A single tyrosine stands out on the patch of target studied here. It offers an aromatic ring and a polar hydroxyl on a helical surface otherwise rich in leucine and arginine. The target is an acyltransferase from Alphaproteobacteria, and the sequence shown may be only one of its domains. The binder is a 94-residue miniprotein. Every structure and every outcome below is computed, and none has been measured in a laboratory.

Target sequence: MPVLRTRLRTSLVSLRRLYLVKVWGMDIHPDTLISLKVNLDRSYPKGIHIGEGTAISFDAVVLTHDFVRGMHVDTYVGKFCQIGARSIIMPGLKVGDHCVIGAGTVVTKDVPPNSLVVGNPGRILRKNIKTGYWGKVLDKGEPADAE

Starting binder sequence, the first template: DEERLERLLESFDLRGIFRVGLKLARKARRRGLSLPEGADIAFELLEEAAEEALEEAGDDEEEVEEAARRINEAFKDLENSPEFERRLDRYLEQ

Co-folded model of the target and the binder:
């Protein structure tokens, strides 16, 4: 049974998502859970793409400005992902569906679907994972380096 | 449950929040910011007030209702907020 405080927080999160979509033009699926303290890059807001069922935790950063090249780029986070607290998605990358980005991870390369990524720079720790809504892990897959 | 949630959501004066947001956005625009950029500063202040109030609230209905009331009060006070002016100044320094 959801607690009342959680429902208030969920309502505020939904209001913020609507604001980001309607005022900034970000491409955020309505069925997402983006923490109030997430930094979505306003320099090119139309470059923000976040898929259904994805949760993004506090102090995570999603960038759409390639400051090295001085260019605006599209950055994609797929469906049913969990983007960990204080993680960074570097500009122009695609995070595939069903991925888990560990807390504090700096994602510097595209992430194939069904991957757990950790570290700075991010490395695939597990592959073939399965997730549901909000990126909840349903199957841990296998270690990426265990071949 | 649903009735309690509806009362909680009704405690947010959405028209008032929007009106104050527009006034602050216009204030920022007179200093050279776009309307969305000014509104974003106001929304940042709301989000911080909301997070602070929610961190202090427990799980019972009275504490959650007080959190919602504090968030509404933070919105109503935004026009006179020196914090808004400080953030505007920081934004323009970039």
């Amino acid at each position: 049974m959801p607690v009342l405080r959680t429902r208030l927080r969920t309502s505020l999160v939904s209001l913020r998502r609507l604001y980001l979509v309607k005022v900034w033009g970000m491409d955020i699926h309505p069925d997402t859970l983006i923490s109030l303290k997430v930094n979505l890059d306003r320099s090119y807001p139309k470059g923000i793409h976040i898929g259904e069922g994805t949760a993004i935790s506090f102090d995570a950063v999603v960038l759409t400005h390639d400051f090295v090249r001085g260019m605006h780029v599209d950055t994609y986070v797929g469906k049913f992902c969990q983007i960990g607290a204080r993680s960074i998605i570097m500009p122009g990358l695609k995070v595939g569906d069903h991925c888990v980005i560990g807390a504090g991870t700096v994602v510097t390369k595209d992430v194939p679907p069904n991957s757990l990524v950790v570290g700075n720079p991010g490395r695939i720790l597990r592959k073939n994972i399965k997730t549901g809504y909000w990126g909840k892990v349903l199957d841990k897959g296998e270690p990426a380096d265990a071949e | 449950d649903e009735e309690r949630l509806e009362r909680l959501l009704e405690s947010f004066d959405l028209r008032g929040i929007f009106r104050v947001g527009l006034k602050l956005a216009r204030k920022a625009r007179r200093r050279g910011l776009s309307l969305p950029e000014g509104a974003d500063i106001a929304f940042e202040l709301l989000e911080e007030a909301a997070e602070e109030a929610l961190e202090e609230a427990g799980d019972d209905e009275e504490e959650v209702e007080e959190a919602a009331r504090r968030i509404n009060e933070a919105f109503k006070d935004l026009e006179n907020s020196p914090e808004f002016e400080r953030r505007l100044d920081r934004y323009l320094e970039q």

That tyrosine is the target's Tyr19. In the starting template, the binder's Asp40 hydrogen-bonds to it through both backbone and side chain, and also forms a salt bridge with the target's Arg42. Nearby, the binder's Phe43 covers Tyr19 and Arg16, while Pro36 meets Val23 and Trp24. Each design below makes two swaps in the current template.

## Design 1

If the Leu5Met, Glu51Ala variant were made, would it be predicted to lose grip on the target?

Result: Yes, its predicted grip would loosen, and the template stays. In the template, Leu5 on helix 1 rests against the target's Arg7, while Glu51 on helix 3 pairs with Arg9 and lies along Lys37. The variant has no reliably placed interface to compare. Alanine removes a negative charge that sat between two positive ones, a likely cost, though the swaps were not separated.

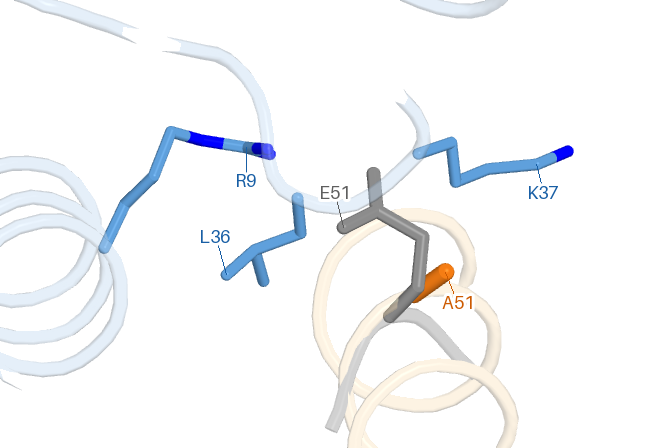
Glu51Ala on the binder, with the old side chain in gray, the new one in orange, and the target's Arg9, Leu36 and Lys37 in blue. Each close-up shows one of several predicted models, with close polar atoms joined by dashes; the text follows the consensus of the predictions, so the two can differ.

## Design 2

Evaluate Pro36Leu with Glu37Asp: predicted better binder, worse binder, or equivalent?

Result: Worse binder, by prediction; the template is kept. Pro36, at the start of helix 3, sits against the target's Val23 and Trp24, and Glu37 only grazes Trp24. With both swapped, the model no longer places the binder with confidence. Leucine is greasy too, so lost hydrophobicity is not the explanation; proline's rigidity may matter here.

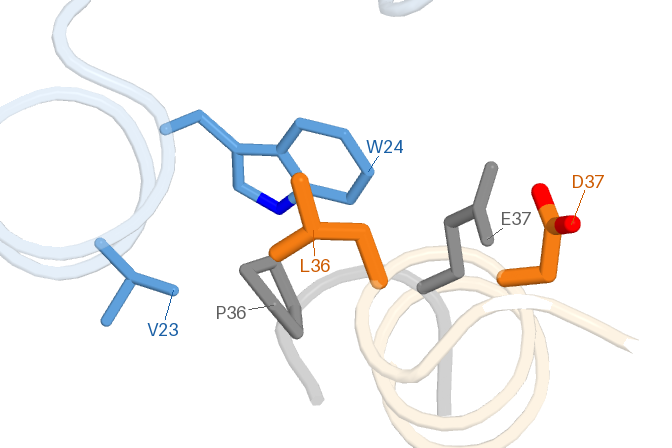
Pro36Leu and Glu37Asp beside the target's Val23 and Trp24.

## Design 3

I was wondering whether you might tell me if Phe43Val plus Ala50Trp is predicted to make this binder a weaker one.

Result: Yes, a weaker binder is predicted, so the template does not change. Phe43 lies over the target's Arg16 and Tyr19, and Ala50 comes just within reach of Leu12 and Leu36. Neither new side chain has a dependable position. Valine is smaller and has no aromatic ring to set against Tyr19, which may contribute, but the bulky Trp50 arrived with it.

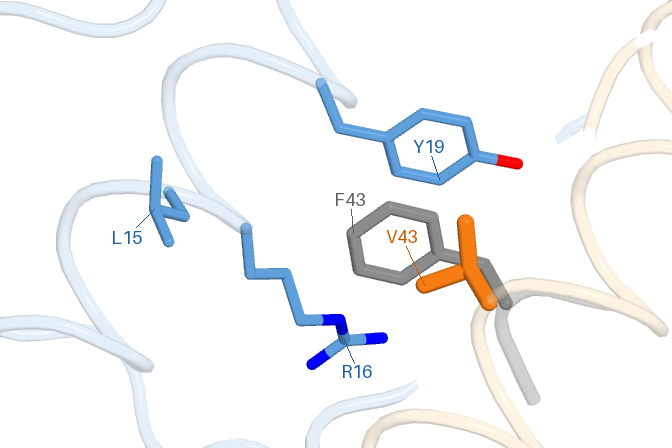
Phe43Val near the target's Leu15, Arg16 and Tyr19.

## Design 4

Would the Phe12Val, Glu47Ser variant be predicted a stronger or a weaker candidate for binding the target?

Result: Neither; it seems equivalent by prediction, and the template carries on. Phe12, in the loop after helix 1, covers the target's Leu8 and Leu12; Val12 holds neither steadily. Glu47 loses its salt bridge with Arg16, though Ser47 still touches Leu36. Pro36 also loses Trp24. Meanwhile the binder's Glu44 forms salt bridges with Arg16 and Arg42, and that replacement charge may offset the losses.

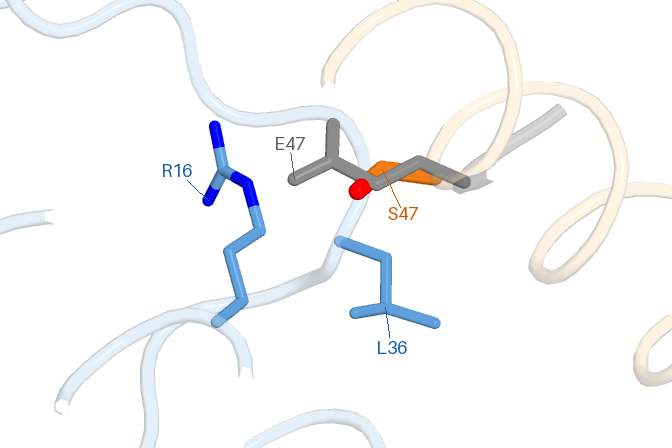
Glu47Ser near the target's Arg16 and Leu36.

## Design 5

Is the Ala57Tyr, Glu61Ala variant predicted to be a stronger or weaker binder than the template?

Result: Weaker, by prediction, and the template remains. Ala57, in the loop after helix 3, just reaches the target's Arg5, and Glu61 on helix 4 lies against Leu4. Neither contact can be traced in the variant, whose placement is uncertain. Tyrosine is far larger than alanine and may crowd the loop, but the loss of Glu61 could matter as well.

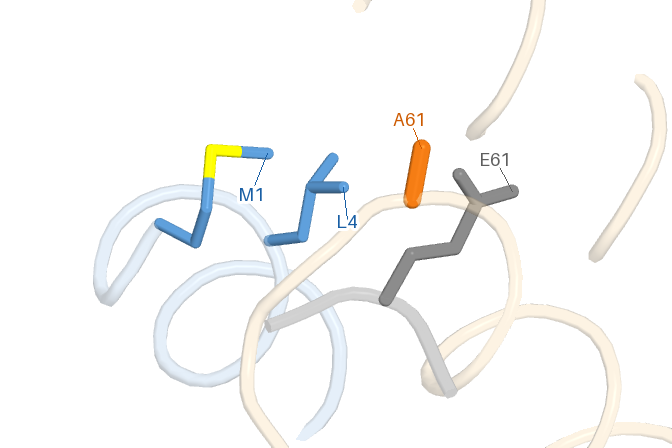
Glu61Ala near the target's Met1 and Leu4.

## Design 6

True or false: Leu5Met together with Phe43Lys would boost the binder's predicted affinity for the target.

Result: False; predicted affinity goes down, and the template holds. Leu5 gives up its template contact with the target's Arg7, and Phe43 its cover over Arg16 and Tyr19, with no trustworthy arrangement in their place. Lysine would bring a positive charge towards Arg16, a plausible source of repulsion. The share due to Leu5Met remains unknown.

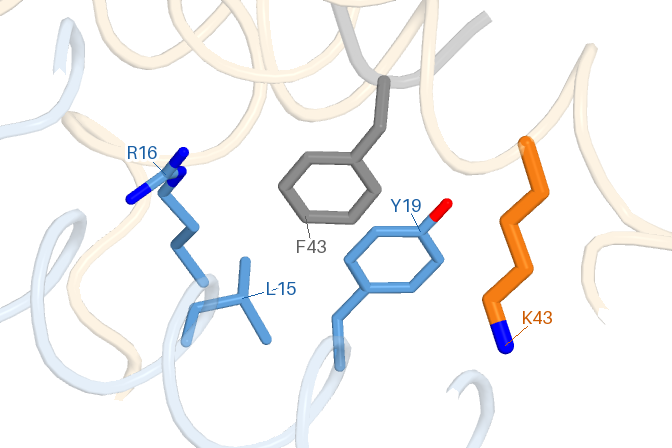
Phe43Lys, laid onto the earlier design's pose, with the target's Leu15, Arg16 and Tyr19.

## Design 7

If the Ser11Phe, Phe43Trp variant were made, would it be predicted to lose grip on the target?

Result: No, its predicted grip would tighten greatly, and this becomes the new template. Ser11 on helix 1 had no steady contact; Phe11 covers the target's Leu4, Arg7, Leu8 and Ser11. Trp43 keeps Arg16 and Tyr19 and adds Leu15. Elsewhere, the binder's Arg4 forms a salt bridge with Asp31, despite lying close to Arg17, while Glu47 and Glu51 lose some packing. Two larger aromatic side chains probably bury more greasy surface, though their shares cannot be divided.

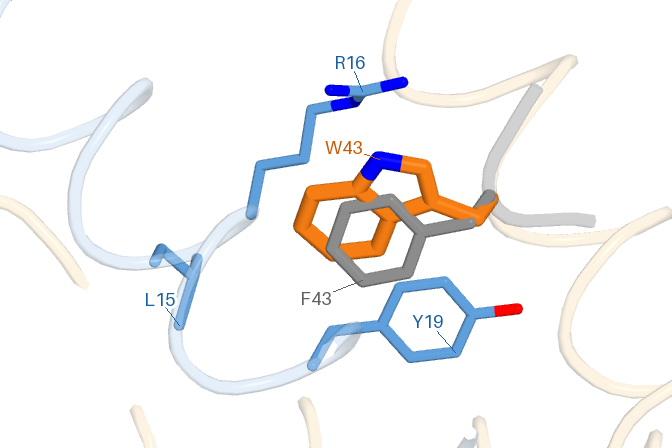
Phe43Trp near the target's Leu15, Arg16 and Tyr19.

## Design 8

Evaluate Pro36Val with Glu55Ile: predicted better binder, worse binder, or equivalent?

Result: Worse binder, by a wide predicted margin; the template from Design 7 stays. Val36 still meets the target's Trp24 but loses Val23. Position 55 has no steady contact before or after, and the binder's Ile71 gains Leu12. The reduced contact at 36 may contribute, but it looks too small to explain so large a drop.

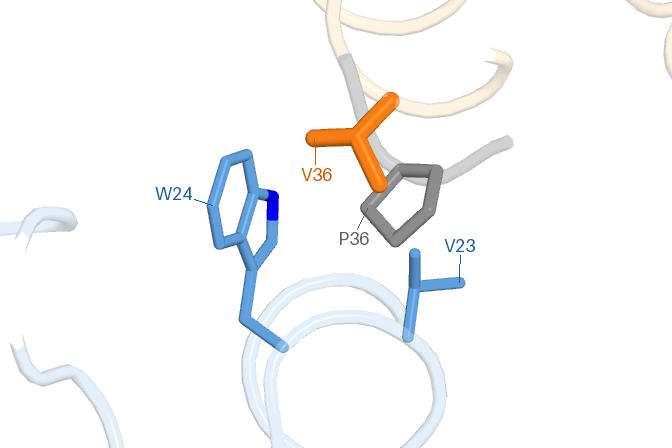
Pro36Val beside the target's Val23 and Trp24.

## Design 9

I was wondering whether you might tell me if Ala39Phe plus Trp43Phe is predicted to make this binder a weaker one.

Result: Yes, a weaker binder is predicted, and the template is unchanged. Phe39 keeps Ala39's contact with the target's Tyr19 and adds Val23. Phe43 touches the same Leu15, Arg16 and Tyr19 as Trp43. The contacts therefore show no clear loss; the smaller ring at 43 may simply cover less surface.

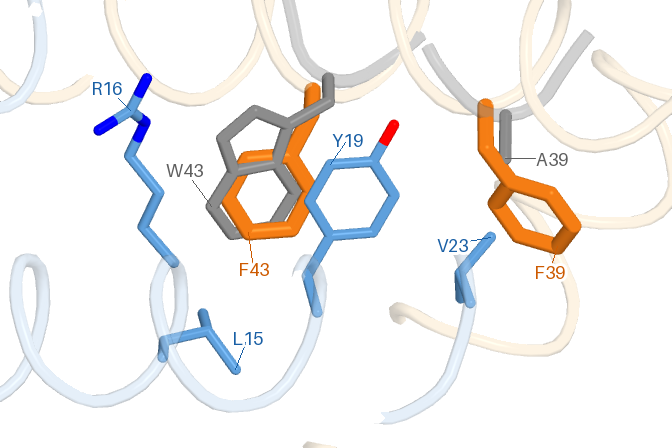
Trp43Phe and Ala39Phe around the target's Leu15, Arg16, Tyr19 and Val23.

## Design 10

Would the Phe12Ala, Ile71Trp variant be predicted a stronger or a weaker candidate for binding the target?

Result: Much weaker, it seems from the prediction, so the template is retained. Phe12 now nestles among the target's Leu8, Ser11, Leu12 and Leu15, and Ile71 on helix 4 touches Leu8. The variant gives no firm picture of either position. Alanine removes the whole ring from a leucine-rich spot, a likely cost, although Trp71 could also disturb the fit.

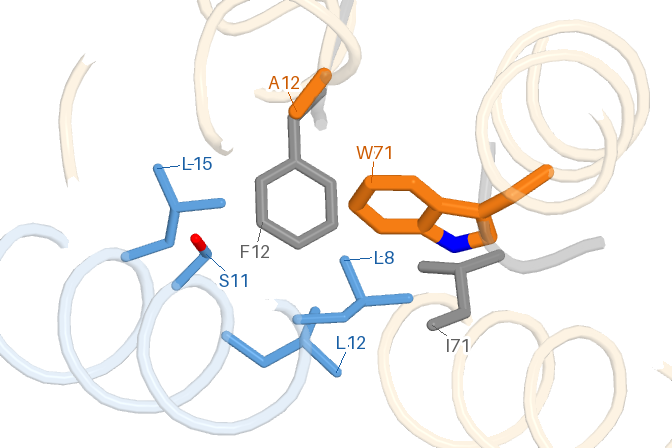
Phe12Ala and Ile71Trp near the target's Leu8, Ser11, Leu12 and Leu15.

## Design 11

Is the Leu14Tyr, Val64Met variant predicted to be a stronger or weaker binder than the template?

Result: Weaker, by prediction; the template stands. Tyr14 grazes the target's Leu15, as Leu14 did, and also Leu18. Met64 keeps Leu4 and Arg5 but loses Leu8. The binder's Phe18 gains Leu18 and Tyr19, and its Arg7 gains a backbone hydrogen bond to Ser11, while Leu8 loses Ser11 and Leu54 loses Arg9. With gains and losses so mixed, the contacts do not settle the reason.

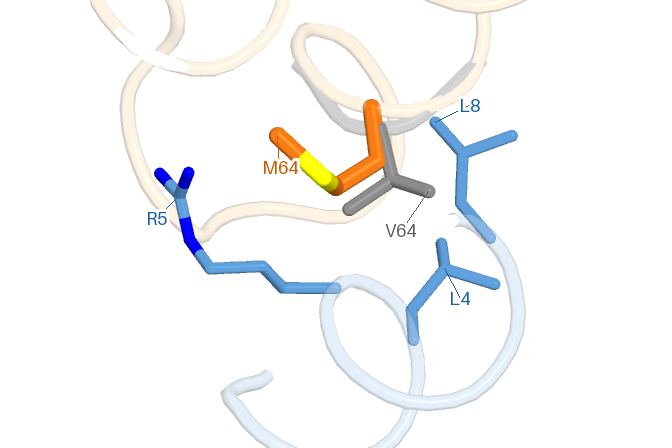
Val64Met near the target's Leu4, Arg5 and Leu8.

## Design 12

True or false: Leu8His together with Pro36Trp would boost the binder's predicted affinity for the target.

Result: False; predicted affinity goes down sharply, and the template is kept. His8 still touches the target's Ser14 and Leu15 but loses Ser11. Trp36 meets Val23 and Trp24, just as Pro36 did. Glu47, Leu54 and Ile71 even gain contacts. Histidine is more polar than leucine and may suit Leu15 less well, but Trp36 cannot be cleared of blame.

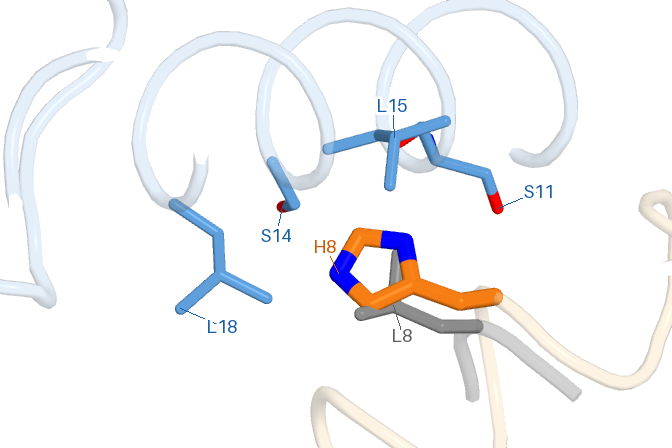
Leu8His near the target's Ser11, Ser14, Leu15 and Leu18.

## Design 13

If the Asp40Asn, Ala68Val variant were made, would it be predicted to lose grip on the target?

Result: Yes, its predicted grip would loosen greatly, and the template does not move. Asn40 keeps both hydrogen bonds to the target's Tyr19, but its link to Arg42 becomes a hydrogen bond instead of a salt bridge. Val68 still touches Leu8. Ala39 loses Tyr19, and Val64 loses Leu8. Losing the negative charge opposite Arg42 is a likely part of the cost.

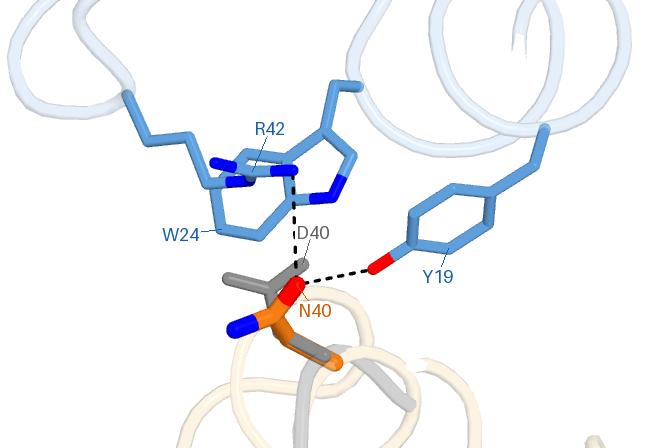
Asp40Asn near the target's Tyr19, Trp24 and Arg42.

## Design 14

Evaluate Glu47Gln with Leu54Ile: predicted better binder, worse binder, or equivalent?

Result: Better binder, by a wide predicted margin, and the new template. Gln47 gives up the salt bridge with the target's Arg16, but its side chain hydrogen-bonds to the backbone of Leu36 while still packing there. Ile54 keeps Leu8 and Arg9 and adds Arg5. The added contacts may outweigh the lost charge pair, though neither swap was tested alone.

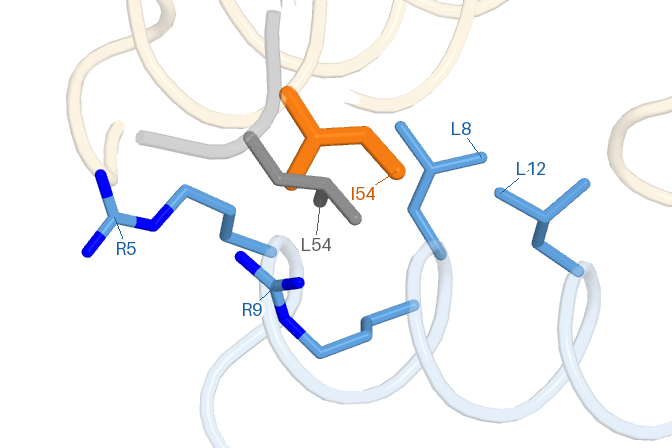
Leu54Ile near the target's Arg5, Leu8, Arg9 and Leu12.

## Design 15

I was wondering whether you might tell me if Lys23Phe plus Ala57Ser is predicted to make this binder a weaker one.

Result: Not weaker; stronger, in fact, by prediction, and it becomes the template. Position 23 on helix 2 has no steady target contact either way, and residue 57 keeps its backbone hydrogen bond to the target's Arg5. Asp59 exchanges its salt bridge with Arg5 for side-chain hydrogen bonds to the backbones of Leu4 and Arg5, and Ala39 gains a backbone hydrogen bond to Tyr19. Phe12 loses Leu8, and Glu61 loses Leu4. The swapped residues' own contacts do not explain the gain.

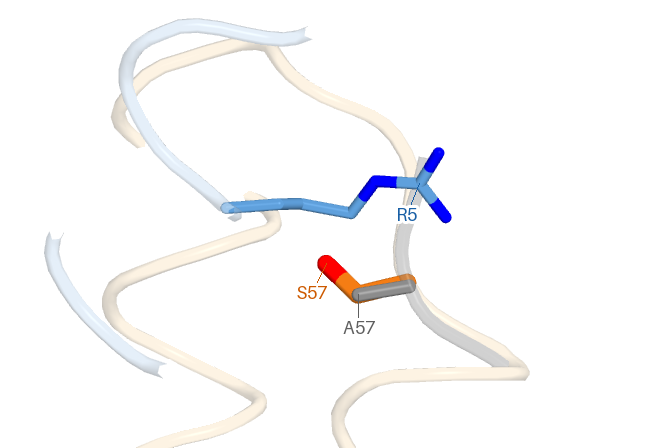
Ala57Ser beside the target's Arg5.

## Design 16

Would the Phe12Met, Ala50Pro variant be predicted a stronger or a weaker candidate for binding the target?

Result: Much weaker, it seems from the prediction; the template remains that of Design 15. There, Phe12 packs among the target's Ser11, Leu12 and Leu15, and Ala50 on helix 3 meets Leu12. The variant's binding arrangement is too uncertain to read. Proline commonly disrupts the middle of a helix, so Pro50 may be costly, but Met12 also lacks the aromatic ring.

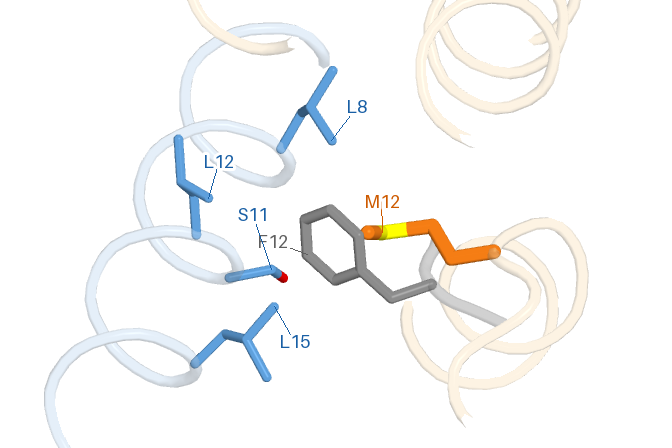
Phe12Met, laid onto the earlier design's pose, with the target's Leu8, Ser11, Leu12 and Leu15.

## Design 17

Is the Glu44Asp, Glu55Asp variant predicted to be a stronger or weaker binder than the template?

Result: Neither; it is predicted to be about on par, so the template is not replaced. Position 44 has no steady contact in either version, and position 55 only skims the target's Arg5. Asp59 returns to a salt bridge with Arg5 and drops its hydrogen bonds to the backbones of Leu4 and Arg5. Both swaps preserve negative charge at the edge of the interface, which fits the small effect.

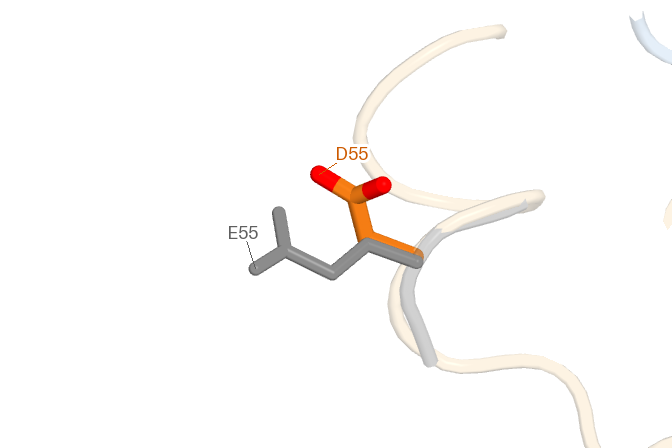
Glu55Asp on the binder, with no target residue close enough to be drawn.

## Design 18

True or false: Arg4Glu together with Leu46Val would boost the binder's predicted affinity for the target.

Result: False; predicted affinity goes down, and the template stays. Arg4 on helix 1 rests on the target's Pro30 and forms a salt bridge with Asp31, though it lies near Arg17. Glu4 pairs with Arg17 instead and loses both loop contacts. Val46 loses a slight touch on Leu15, Trp43 loses Leu12, and Ala39 loses its backbone hydrogen bond to Tyr19. Losing the attraction to Asp31 may offset the new pairing with Arg17.

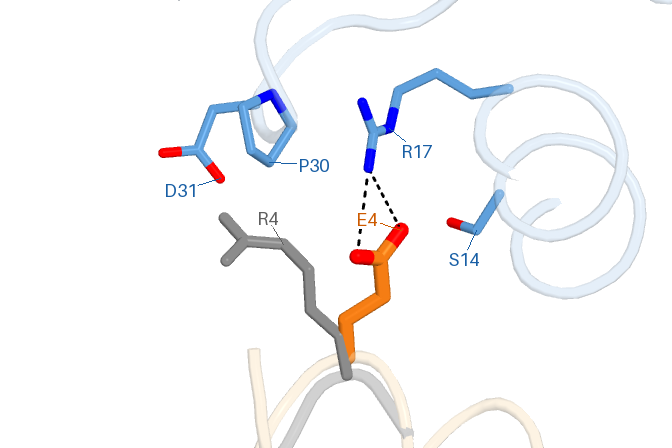
Arg4Glu near the target's Ser14, Arg17, Pro30 and Asp31.

## The best design and its lessons

The overall best is Design 15, predicted to be far better than the start. It carries Ser11Phe, Lys23Phe, Phe43Trp, Glu47Gln, Leu54Ile and Ala57Ser.

Final binder sequence: DEERLERLLEFFDLRGIFRVGLFLARKARRRGLSLPEGADIAWELLQEAAEEAIEESGDDEEEVEEAARRINEAFKDLENSPEFERRLDRYLEQ

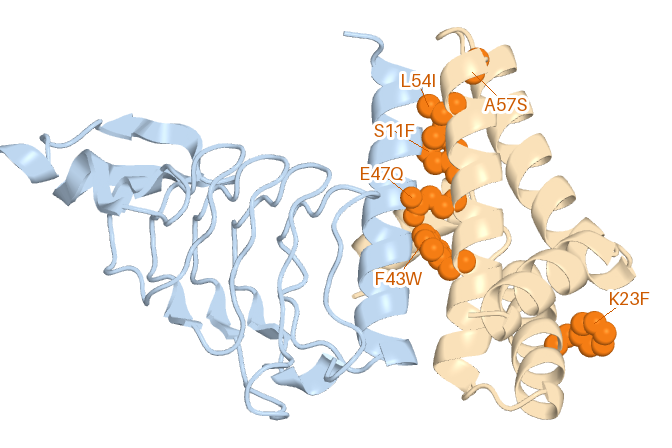
The whole final complex, with the target in pale blue, the binder in pale orange, and the side chains that differ from the start as orange spheres.

What does this target want from a binder? The predictions favor broad, greasy cover over its leucine-rich helix, with polar groups placed at particular partners. Because every design combined two swaps, these remain preferences rather than proven rules.

At position 43, tryptophan is the best-supported choice, beside the target's Leu15, Arg16 and Tyr19; valine, lysine and a return to phenylalanine all appear in weaker designs. Phe11 adds cover near Arg7 and Leu8. Phe12 is worth keeping: alanine and methionine appear in much weaker designs, although valine was tolerated in the starting template. Leu8, Val64 and Ile54 also suit the greasy surface.

Pro36 deserves caution, since leucine, valine and tryptophan all accompany losses even where contacts with Val23 or Trp24 survive. Small residues look safer at 39 and 50, and proline is a risk within helix 3.

For polar contacts, the predictions favor Asp40 facing Tyr19 and Arg42, and Arg4 reaching Asp31. Position 47 is more forgiving: its salt bridge with Arg16 is dispensable, and glutamine can serve Leu36 instead. Avoid placing positive charge beside Arg16, stripping away the aromatic cover, or judging a swap by its contact list alone.